Reshaping a nanobody against a helix-turn-helix regulator

The surface covered by this nanobody was mostly helical, a mix of charged and hydrophobic side chains with short stretches of loop alongside. It belonged to a helix-turn-helix transcriptional regulator from Streptosporangiaceae. All structures and binding effects described here were computed, not measured.

The target sequence: MSTAKAVDVLDRALDGYEQIGALSDAARVRARLRALGVRRRHWNQPQRPTSGWESLTDTERAVAGLIARGMTNRQIAQRMFLSPHTVSTHLRRMFGKLDIASRTELARIVAEKCPELVKGG

The starting nanobody, 126 residues long: QVQLQESGGGLVQAGGSLRLSCAASGNTSSIFGMGWYRQAPGKERELVASITSGGNILYADSVKGRFTISRDNAKNTVYLQMNSLKPEDTAVYYCAAVALIPAPGSSSVREVKEYWGQGTQVTVSS

In silico complex, binder last:
Amino acid sequence: MSTAKAVDVLDRALDGYEQIGALSDAARVRARLRALGVRRRHWNQPQRPTSGWESLTDTERAVAGLIARGMTNRQIAQRMFLSPHTVSTHLRRMFGKLDIASRTELARIVAEKCPELVKGG
Amino acid sequence: QVQLQESGGGLVQAGGSLRLSCAASGNTSSIFGMGWYRQAPGKERELVASITSGGNILYADSVKGRFTISRDNAKNTVYLQMNSLKPEDTAVYYCAAVALIPAPGSSSVREVKEYWGQGTQVTVSS
């Protein structure tokens, strides 16, 4: 496999891991890309805080919005083309990042921080 | 805005094959994932196959091993190759996309929006 082909495969994997919030997997892929000589400016910059609403990824914010609209994990999984396990993983991570224990608390935070996500499109 | 255009449906005998296409246009950079749903008369719409922009693929159990979803990023087009078709695959097939929309002047997601194609009929005769 050529280096260019290897970079392409790893870039696709990185996008997937980042999209689902698999941070340790994404970090491993970034390390492999760096070993192949690939550098991205955004990899060396602070991405986000480690806790609080601002620490949520785009995917986590999307899931949180659908939770606040009253959707079940299964409905969210279908809407976002994720497995139910992946949705549960996003919830667990969000609960940790926000220091909360329930979907009701999550919905309240979404309504406060980003009411547009609750109203939908 | 995202527009979805489906093609490739039709009538085929059991055991045959069809390839569906769904071309996306408009703000395609906001697309998180695309997929195919189907709805047979009197049944609920069900997810058949999907692919996210990161390359993650899911299939319904009823089509695994027979259907293959793929994406051509240069054409912003998603394909569903349907092999070994059965009469129970008869349905209207819909392309759908989910997009993560930032607020104006922000990079933060403020809206999760879904888009649907018009549907294309697939009929599998016994």

Residues were numbered sequentially along each chain, without an antibody numbering scheme. Each variant was made from the working design, the best one up to that point, and compared with it.

1. The first variant was p.Ser50Val/p.Val112Ile. The binder's Ser50, in CDR2, lay against target Phe81, while Val112 in CDR3 rested on target Ala62 and Leu66. The model output was severely impaired binding, and the starting design stayed. No reliable pose emerged. Both mutations added bulk at existing contacts, so crowding was plausible, though neither could be blamed individually.

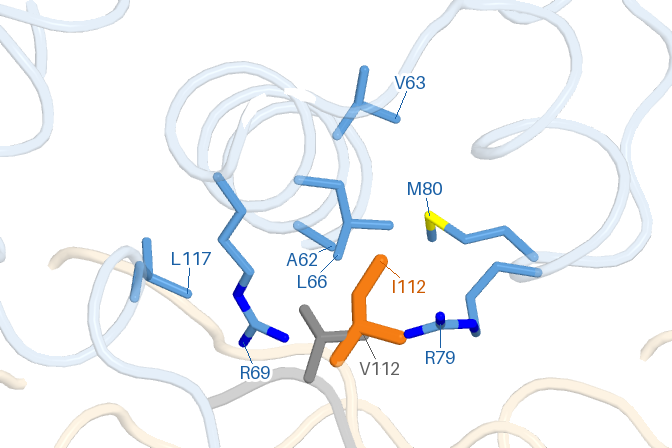
The p.Val112Ile site overlaid on the earlier pose, with the old side chain gray, the new one orange, and target residues including Ala62 and Leu66 blue. Each close-up shows one of several predicted models, with close polar atoms joined by dashes; the text counts only contacts that most of the models share.

2. The mutation p.Gly54Ser altered a CDR2 glycine that only grazed target Gly16. The takeaway was that predicted binding held steady, and the mutation was not kept. The serine found no lasting partner, suggesting that this edge of the interface had room for a small side chain but little to offer it.

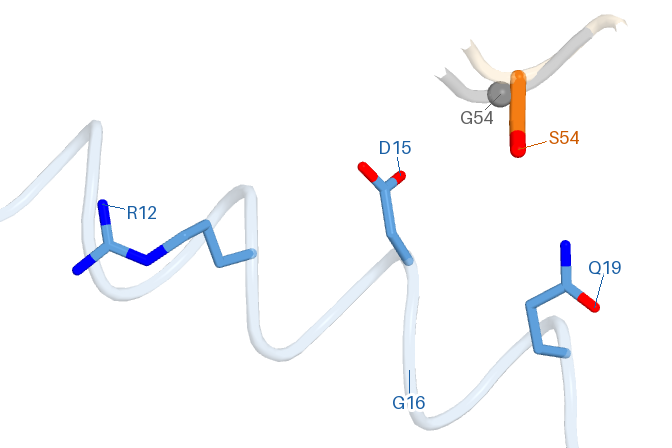
The p.Gly54Ser site with target Arg12, Asp15, Gly16 and Gln19.

3. In p.Val98Tyr, a large aromatic residue replaced the CDR3 valine that sat against target Phe81. This binder was predicted to be a far weaker hit than the working design and was dropped. It could not be placed on the target with confidence. Tyrosine probably needed space that the target's own ring occupied.

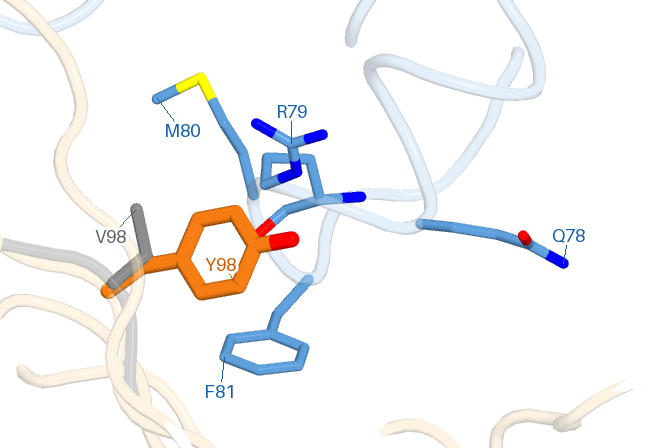
The p.Val98Tyr site overlaid on the earlier pose, beside target Gln78, Arg79, Met80 and Phe81.

4. Next came p.Ser107Lys/p.Glu114Asp, both in CDR3. Ser107 brushed target Asp58, and Glu114 lay along target Arg79 and formed a salt bridge with it. With the pair in place, predicted binding rose, and this became the working design. Asp114 kept the salt bridge, Lys107 skimmed target Arg61, and the pose shifted. Binder Asn56 met target Leu82, while binder Ser108 traded a hydrogen bond to target Arg61 for packing and a backbone hydrogen bond with target Trp53. Binder Tyr37 and Val109 let go of target Gln78 and Asp58, respectively. The new seating may have explained the gain, but neither mutation was tested alone.

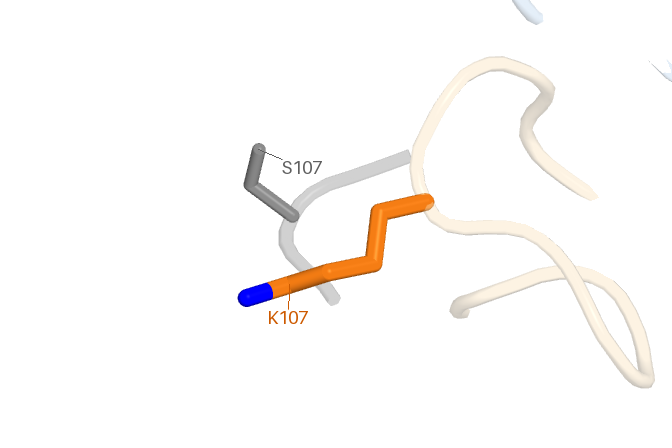
The p.Ser107Lys site, with the old binder overlaid on the new pose and no target residue near enough to draw.

5. The variant p.Thr52Arg/p.Gly105Ala changed a CDR2 threonine touching target Phe81 and a CDR3 glycine with no stable contact. The computed outcome was a loss of binding, so both were discarded. Arg52 reached target Phe81 and Leu82, Ala105 stayed unengaged, and binder Asp114 gained packing on target Arg79. Binder Asn56 lost target Leu82, perhaps displaced by the arginine, but the contacts did not clearly explain the decline.

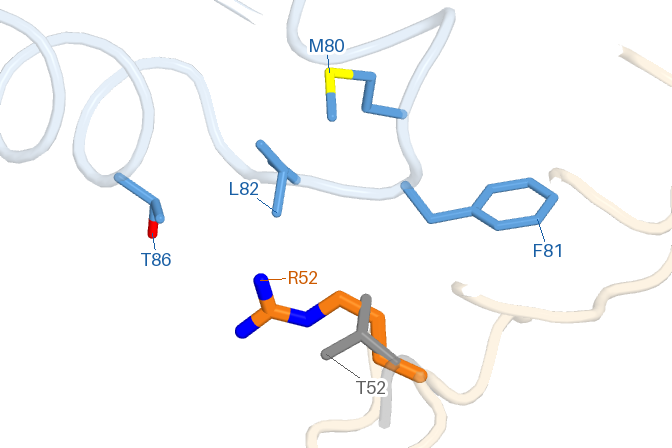
The p.Thr52Arg site with target Met80, Phe81, Leu82 and Thr86.

6. The mutation p.Ser108Thr added a methyl group to a CDR3 serine that leaned on target Trp53 and made backbone hydrogen bonds with it and target Arg61. As for predicted binding, it was essentially unaffected, and serine stayed. Thr108 still packed and hydrogen bonded with the tryptophan. Binder Val109 exchanged target Leu117 for Val110, and binder Asn56 lost target Leu82. Keeping a small hydroxyl side chain probably made the swap tolerable.

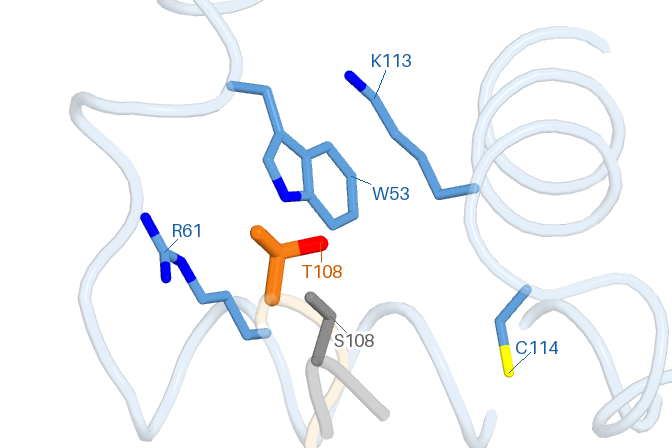
The p.Ser108Thr site with target Trp53, Arg61, Lys113 and Cys114.

7. In p.Thr52Trp/p.Ser108Glu, larger residues replaced the binder's threonine beside target Phe81 and its serine beside target Trp53 and Arg61. The model reported greatly impaired binding, and the variant was set aside. There was no dependable pose to inspect. Either the broad indole or the longer, charged glutamate could have disrupted a site that had held a small polar residue.

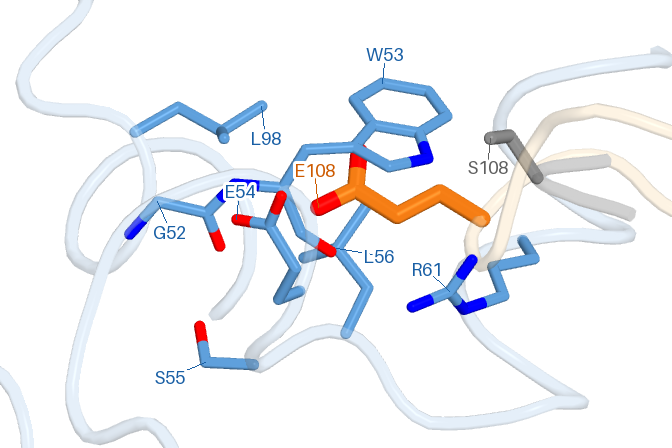
The p.Ser108Glu site overlaid on the earlier pose, near target Trp53, Glu54 and Arg61.

8. The pair p.Phe32His/p.Lys107Pro involved a CDR1 ring nestled against target Thr59, Met80 and Leu82, and a CDR3 lysine just within reach of target Arg61. The takeaway from the prediction was steady binding, and neither was adopted. His32 packed only against target Met80 but hydrogen bonded to its backbone, possibly offsetting the lost hydrophobic contact. Pro107 had no consistent partner, and binder Val109 lost target Leu117.

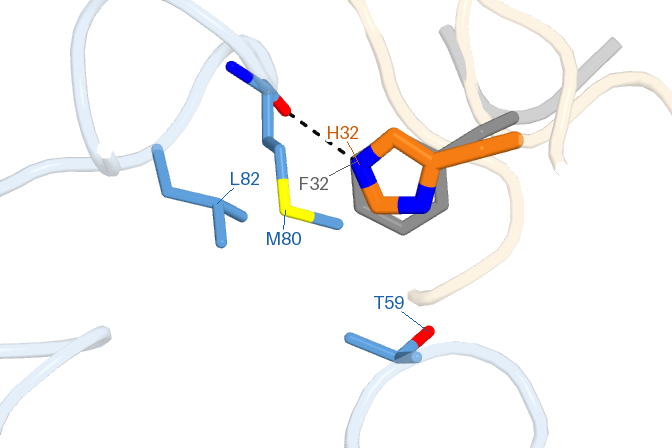
The p.Phe32His site with target Thr59, Met80 and Leu82.

9. Both mutations in p.Pro104Arg/p.Arg110Leu fell in CDR3. Pro104 grazed target Glu116, while Arg110 lay across target Asp58, Arg61 and Ala62, forming a salt bridge with the aspartate. This binder was a stronger predicted hit and became the working design. Leu110 covered the same residues without the bridge, and Arg104 only brushed target Cys114 and Glu116. Binder Ser106 gained a hydrogen bond to the backbone of target Lys113, binder Val109 swapped target Leu117 for Val110, and binder Ser108 loosened its contacts. Leucine may have preserved packing while removing a positive charge beside target Arg61, although its effect was not isolated.

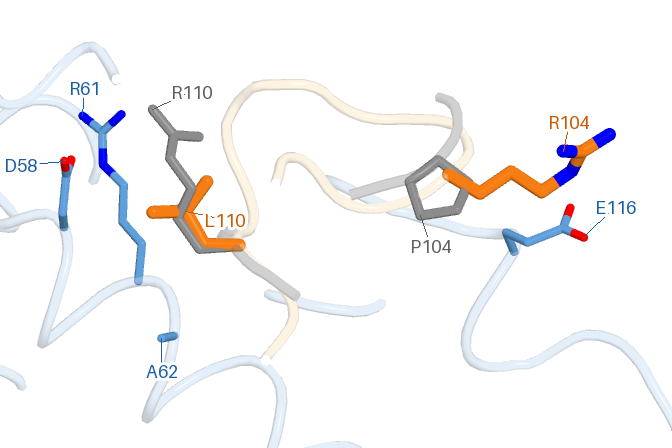
The p.Pro104Arg/p.Arg110Leu sites, with the old binder overlaid on the new pose, near target Asp58, Arg61, Ala62 and Glu116.

10. The variant p.Phe32Ile/p.Asp114Thr replaced the binder's ring on target Thr59, Met80 and Leu82, along with its salt bridge partner for target Arg79. With these in place, predicted binding fell sharply, and they were rejected. No trustworthy pose was found. The beta-branched replacements may have fitted poorly, or losing the ring and charge together may have cost too much.

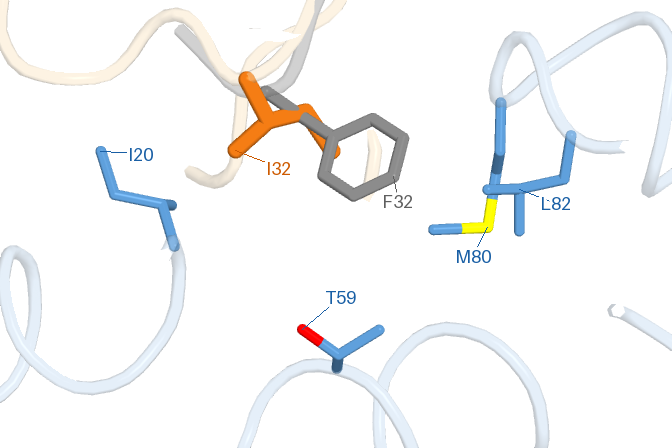
The p.Phe32Ile site with target Ile20, Thr59, Met80 and Leu82.

11. In p.Gly33Arg/p.Val109Ile, the CDR1 glycine had lightly touched target Phe81, and the CDR3 valine had sat among target Trp53, Val110 and Cys114. The modelled outcome was a large loss of binding, leaving the working design unchanged. Without a credible pose, the cause remained uncertain. Glycine to arginine was the more drastic change, but isoleucine could also have overfilled its site.

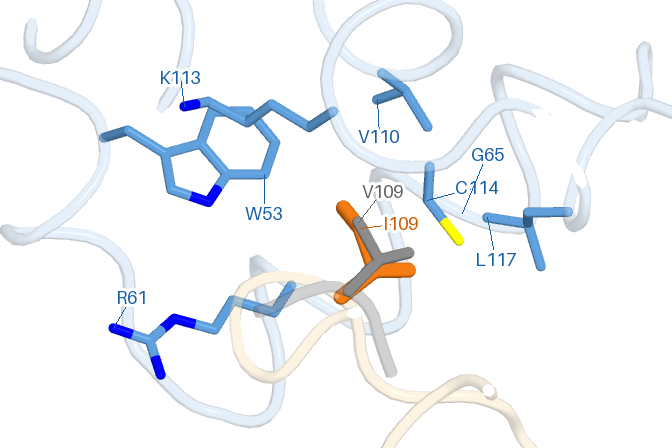
The p.Val109Ile site with target residues including Trp53, Val110, Lys113 and Cys114.

12. The pair p.Asn56Asp/p.Arg104Ala made the binder more negative. Asn56 in CDR2 had only faint contact with target Leu82 and Thr86, as did Arg104 in CDR3 with target Cys114 and Glu116. For this pair, computed binding was about unaffected, and neither was retained. Asp56 settled against target Leu82, Ala104 remained marginal, and binder Ser108 regained packing on target Trp53. The arginine side chain therefore seemed dispensable, unless the aspartate masked its loss.

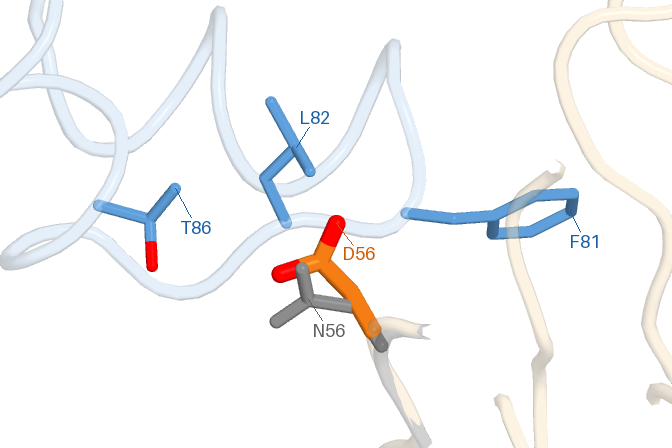
The p.Asn56Asp site with target Phe81, Leu82 and Thr86.

13. The mutation p.Ile101Val shortened a CDR3 residue with no persistent target contact. The model output was essentially unaltered binding, so isoleucine remained. Valine was equally unengaged, although binder Ser108 picked up packing against target Trp53. A conservative change away from the contact surface probably had little to disturb.

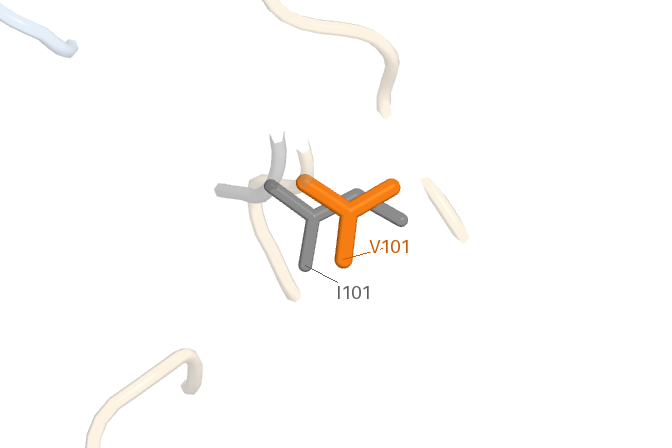
The p.Ile101Val site, with no target residue close enough to show.

14. In p.Gly105Ser, a hydroxyl side chain appeared on a CDR3 residue that had skimmed target Lys113 and Cys114. The takeaway was improved predicted binding, and serine joined the working design. It packed against target Cys114 and made both backbone and side-chain hydrogen bonds with target Glu116. Binder Arg104 added a backbone hydrogen bond to that glutamate, and binder Ser108 added a hydrogen bond to target Trp53. Binder Ser106 now packed against target Lys113, giving up its hydrogen bond there and its contact with target Cys114. The small polar residue appeared to fasten this part of the loop.

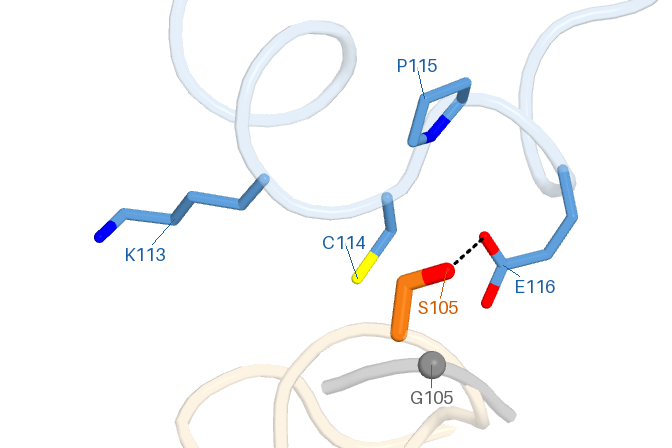
The p.Gly105Ser site with target Lys113, Cys114, Pro115 and Glu116.

15. The mutation p.Lys113Gln neutralized the binder's own Lys113, a CDR3 residue at the fringe of target Arg79. This binder was predicted to be a comparable hit to the working design and was not carried forward. Glutamine touched the arginine just as lightly, suggesting that any repulsion from the lysine had mattered little.

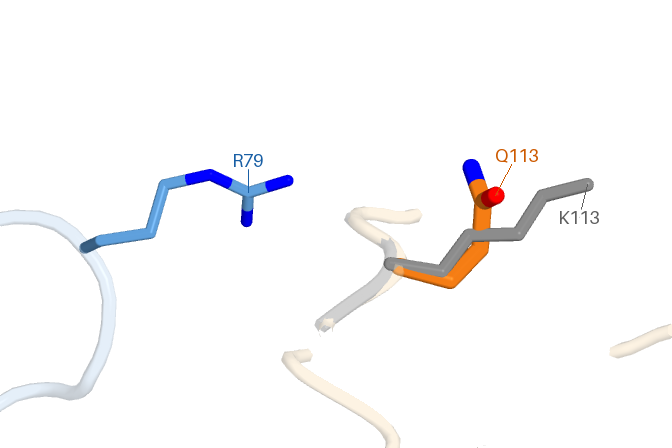
The p.Lys113Gln site near target Arg79, with the old binder overlaid on the new pose.

16. In p.Asp114Phe, an aromatic ring replaced the CDR3 aspartate that formed a salt bridge with target Arg79. With phenylalanine in place, predicted binding stayed level, and aspartate was kept. The ring lay against target Arg79 and Phe81. Packing apparently compensated for the charge pair, so the missing bridge alone was unlikely to explain variant 10.

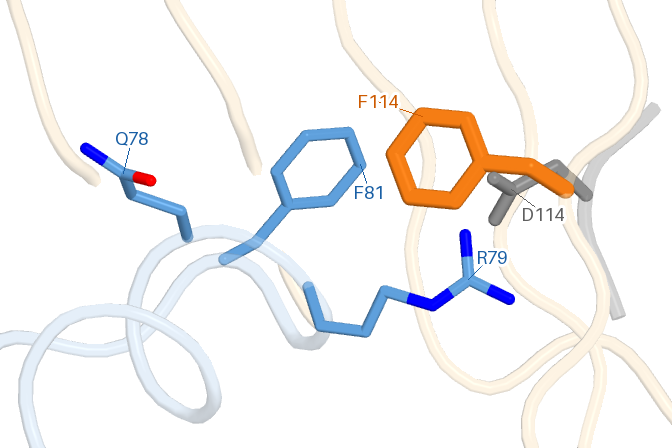
The p.Asp114Phe site with target Gln78, Arg79 and Phe81.

17. The variant p.Ser105Glu/p.Val109Leu lengthened two CDR3 side chains. Ser105 touched target Cys114 and hydrogen bonded with target Glu116, while Val109 fitted among target Trp53, Val110, Lys113 and Cys114. The predicted outcome was a loss of binding, and the pair was dropped. Glu105 lay against target Glu116 and Leu117 without the serine's hydrogen bonds, and Leu109 retained only target Trp53 and Cys114. Neighbouring contacts rearranged, with binder Arg104 and Ser108 losing backbone hydrogen bonds to target Glu116 and Trp53, respectively. Repulsion between glutamates, a poorer leucine fit, or both could have been responsible.

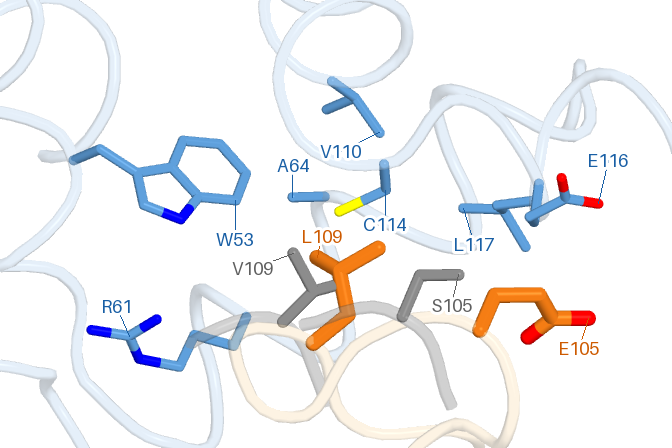
The p.Ser105Glu/p.Val109Leu sites with target residues including Trp53, Cys114, Glu116 and Leu117.

18. The mutation p.Gly33Phe put a ring on the CDR1 glycine that grazed target Phe81. In this case, modelled binding suffered heavily, and glycine stayed. No convincing pose was obtained. Consistent with the arginine in variant 11, this suggested that the position lacked room for a large side chain or needed glycine's backbone freedom.

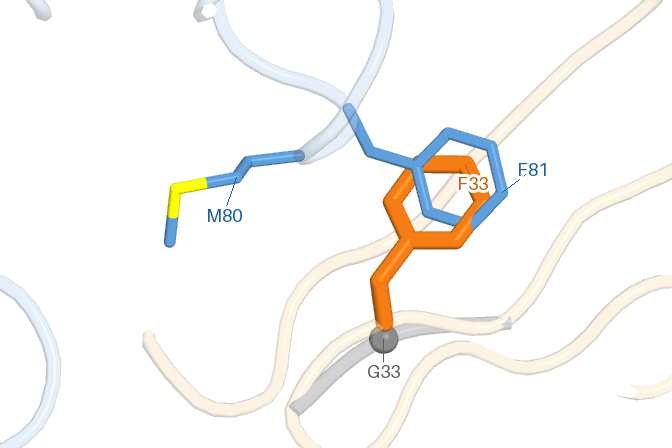
The p.Gly33Phe site overlaid on the earlier pose, beside target Met80 and Phe81.

The best design overall was variant 14, carrying p.Pro104Arg/p.Gly105Ser/p.Ser107Lys/p.Arg110Leu/p.Glu114Asp, all in CDR3. Its predicted binding was far better than that of the start, and its interface was modelled with confidence.

The final sequence: QVQLQESGGGLVQAGGSLRLSCAASGNTSSIFGMGWYRQAPGKERELVASITSGGNILYADSVKGRFTISRDNAKNTVYLQMNSLKPEDTAVYYCAAVALIPARSSKSVLEVKDYWGQGTQVTVSS

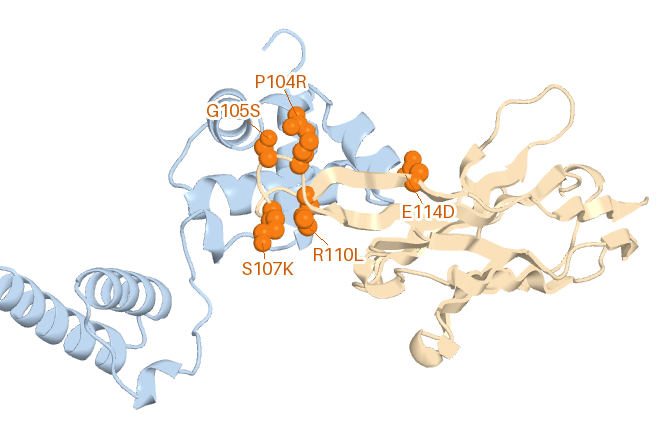
The final complex, with the target pale blue, the binder pale orange and side chains that differ from the start as orange spheres.

The predictions favored a close fit around target Phe81, supplied by binder Tyr37, Leu47, Ser50, Thr52, Leu58 and Val98, with glycine at binder position 33. Nearby, binder Phe32 covered target Thr59, Met80 and Leu82, and histidine was tolerated there in a paired change. Binder position 114 could meet target Arg79 with either a short acid or an aromatic ring.

Along the rest of CDR3, they favored aliphatic side chains on the target's helices: binder Leu100 and Leu110 over target Asp58 and Ala62, binder Val109 beside target Trp53, and binder Val112 against target Leu66. Small hydroxyl residues suited binder positions 105 and 108, facing target Glu116 and Trp53, while binder Glu111 paired with target Arg69.

The clearest thing to avoid, by these predictions, was a large ring at binder position 33 or 98, beside target Phe81. Larger residues at binder positions 50, 52, 109 and 112, glutamate at 105 or 108, and isoleucine at 32 with threonine at 114 also looked unfavorable, though that evidence came only from paired mutations.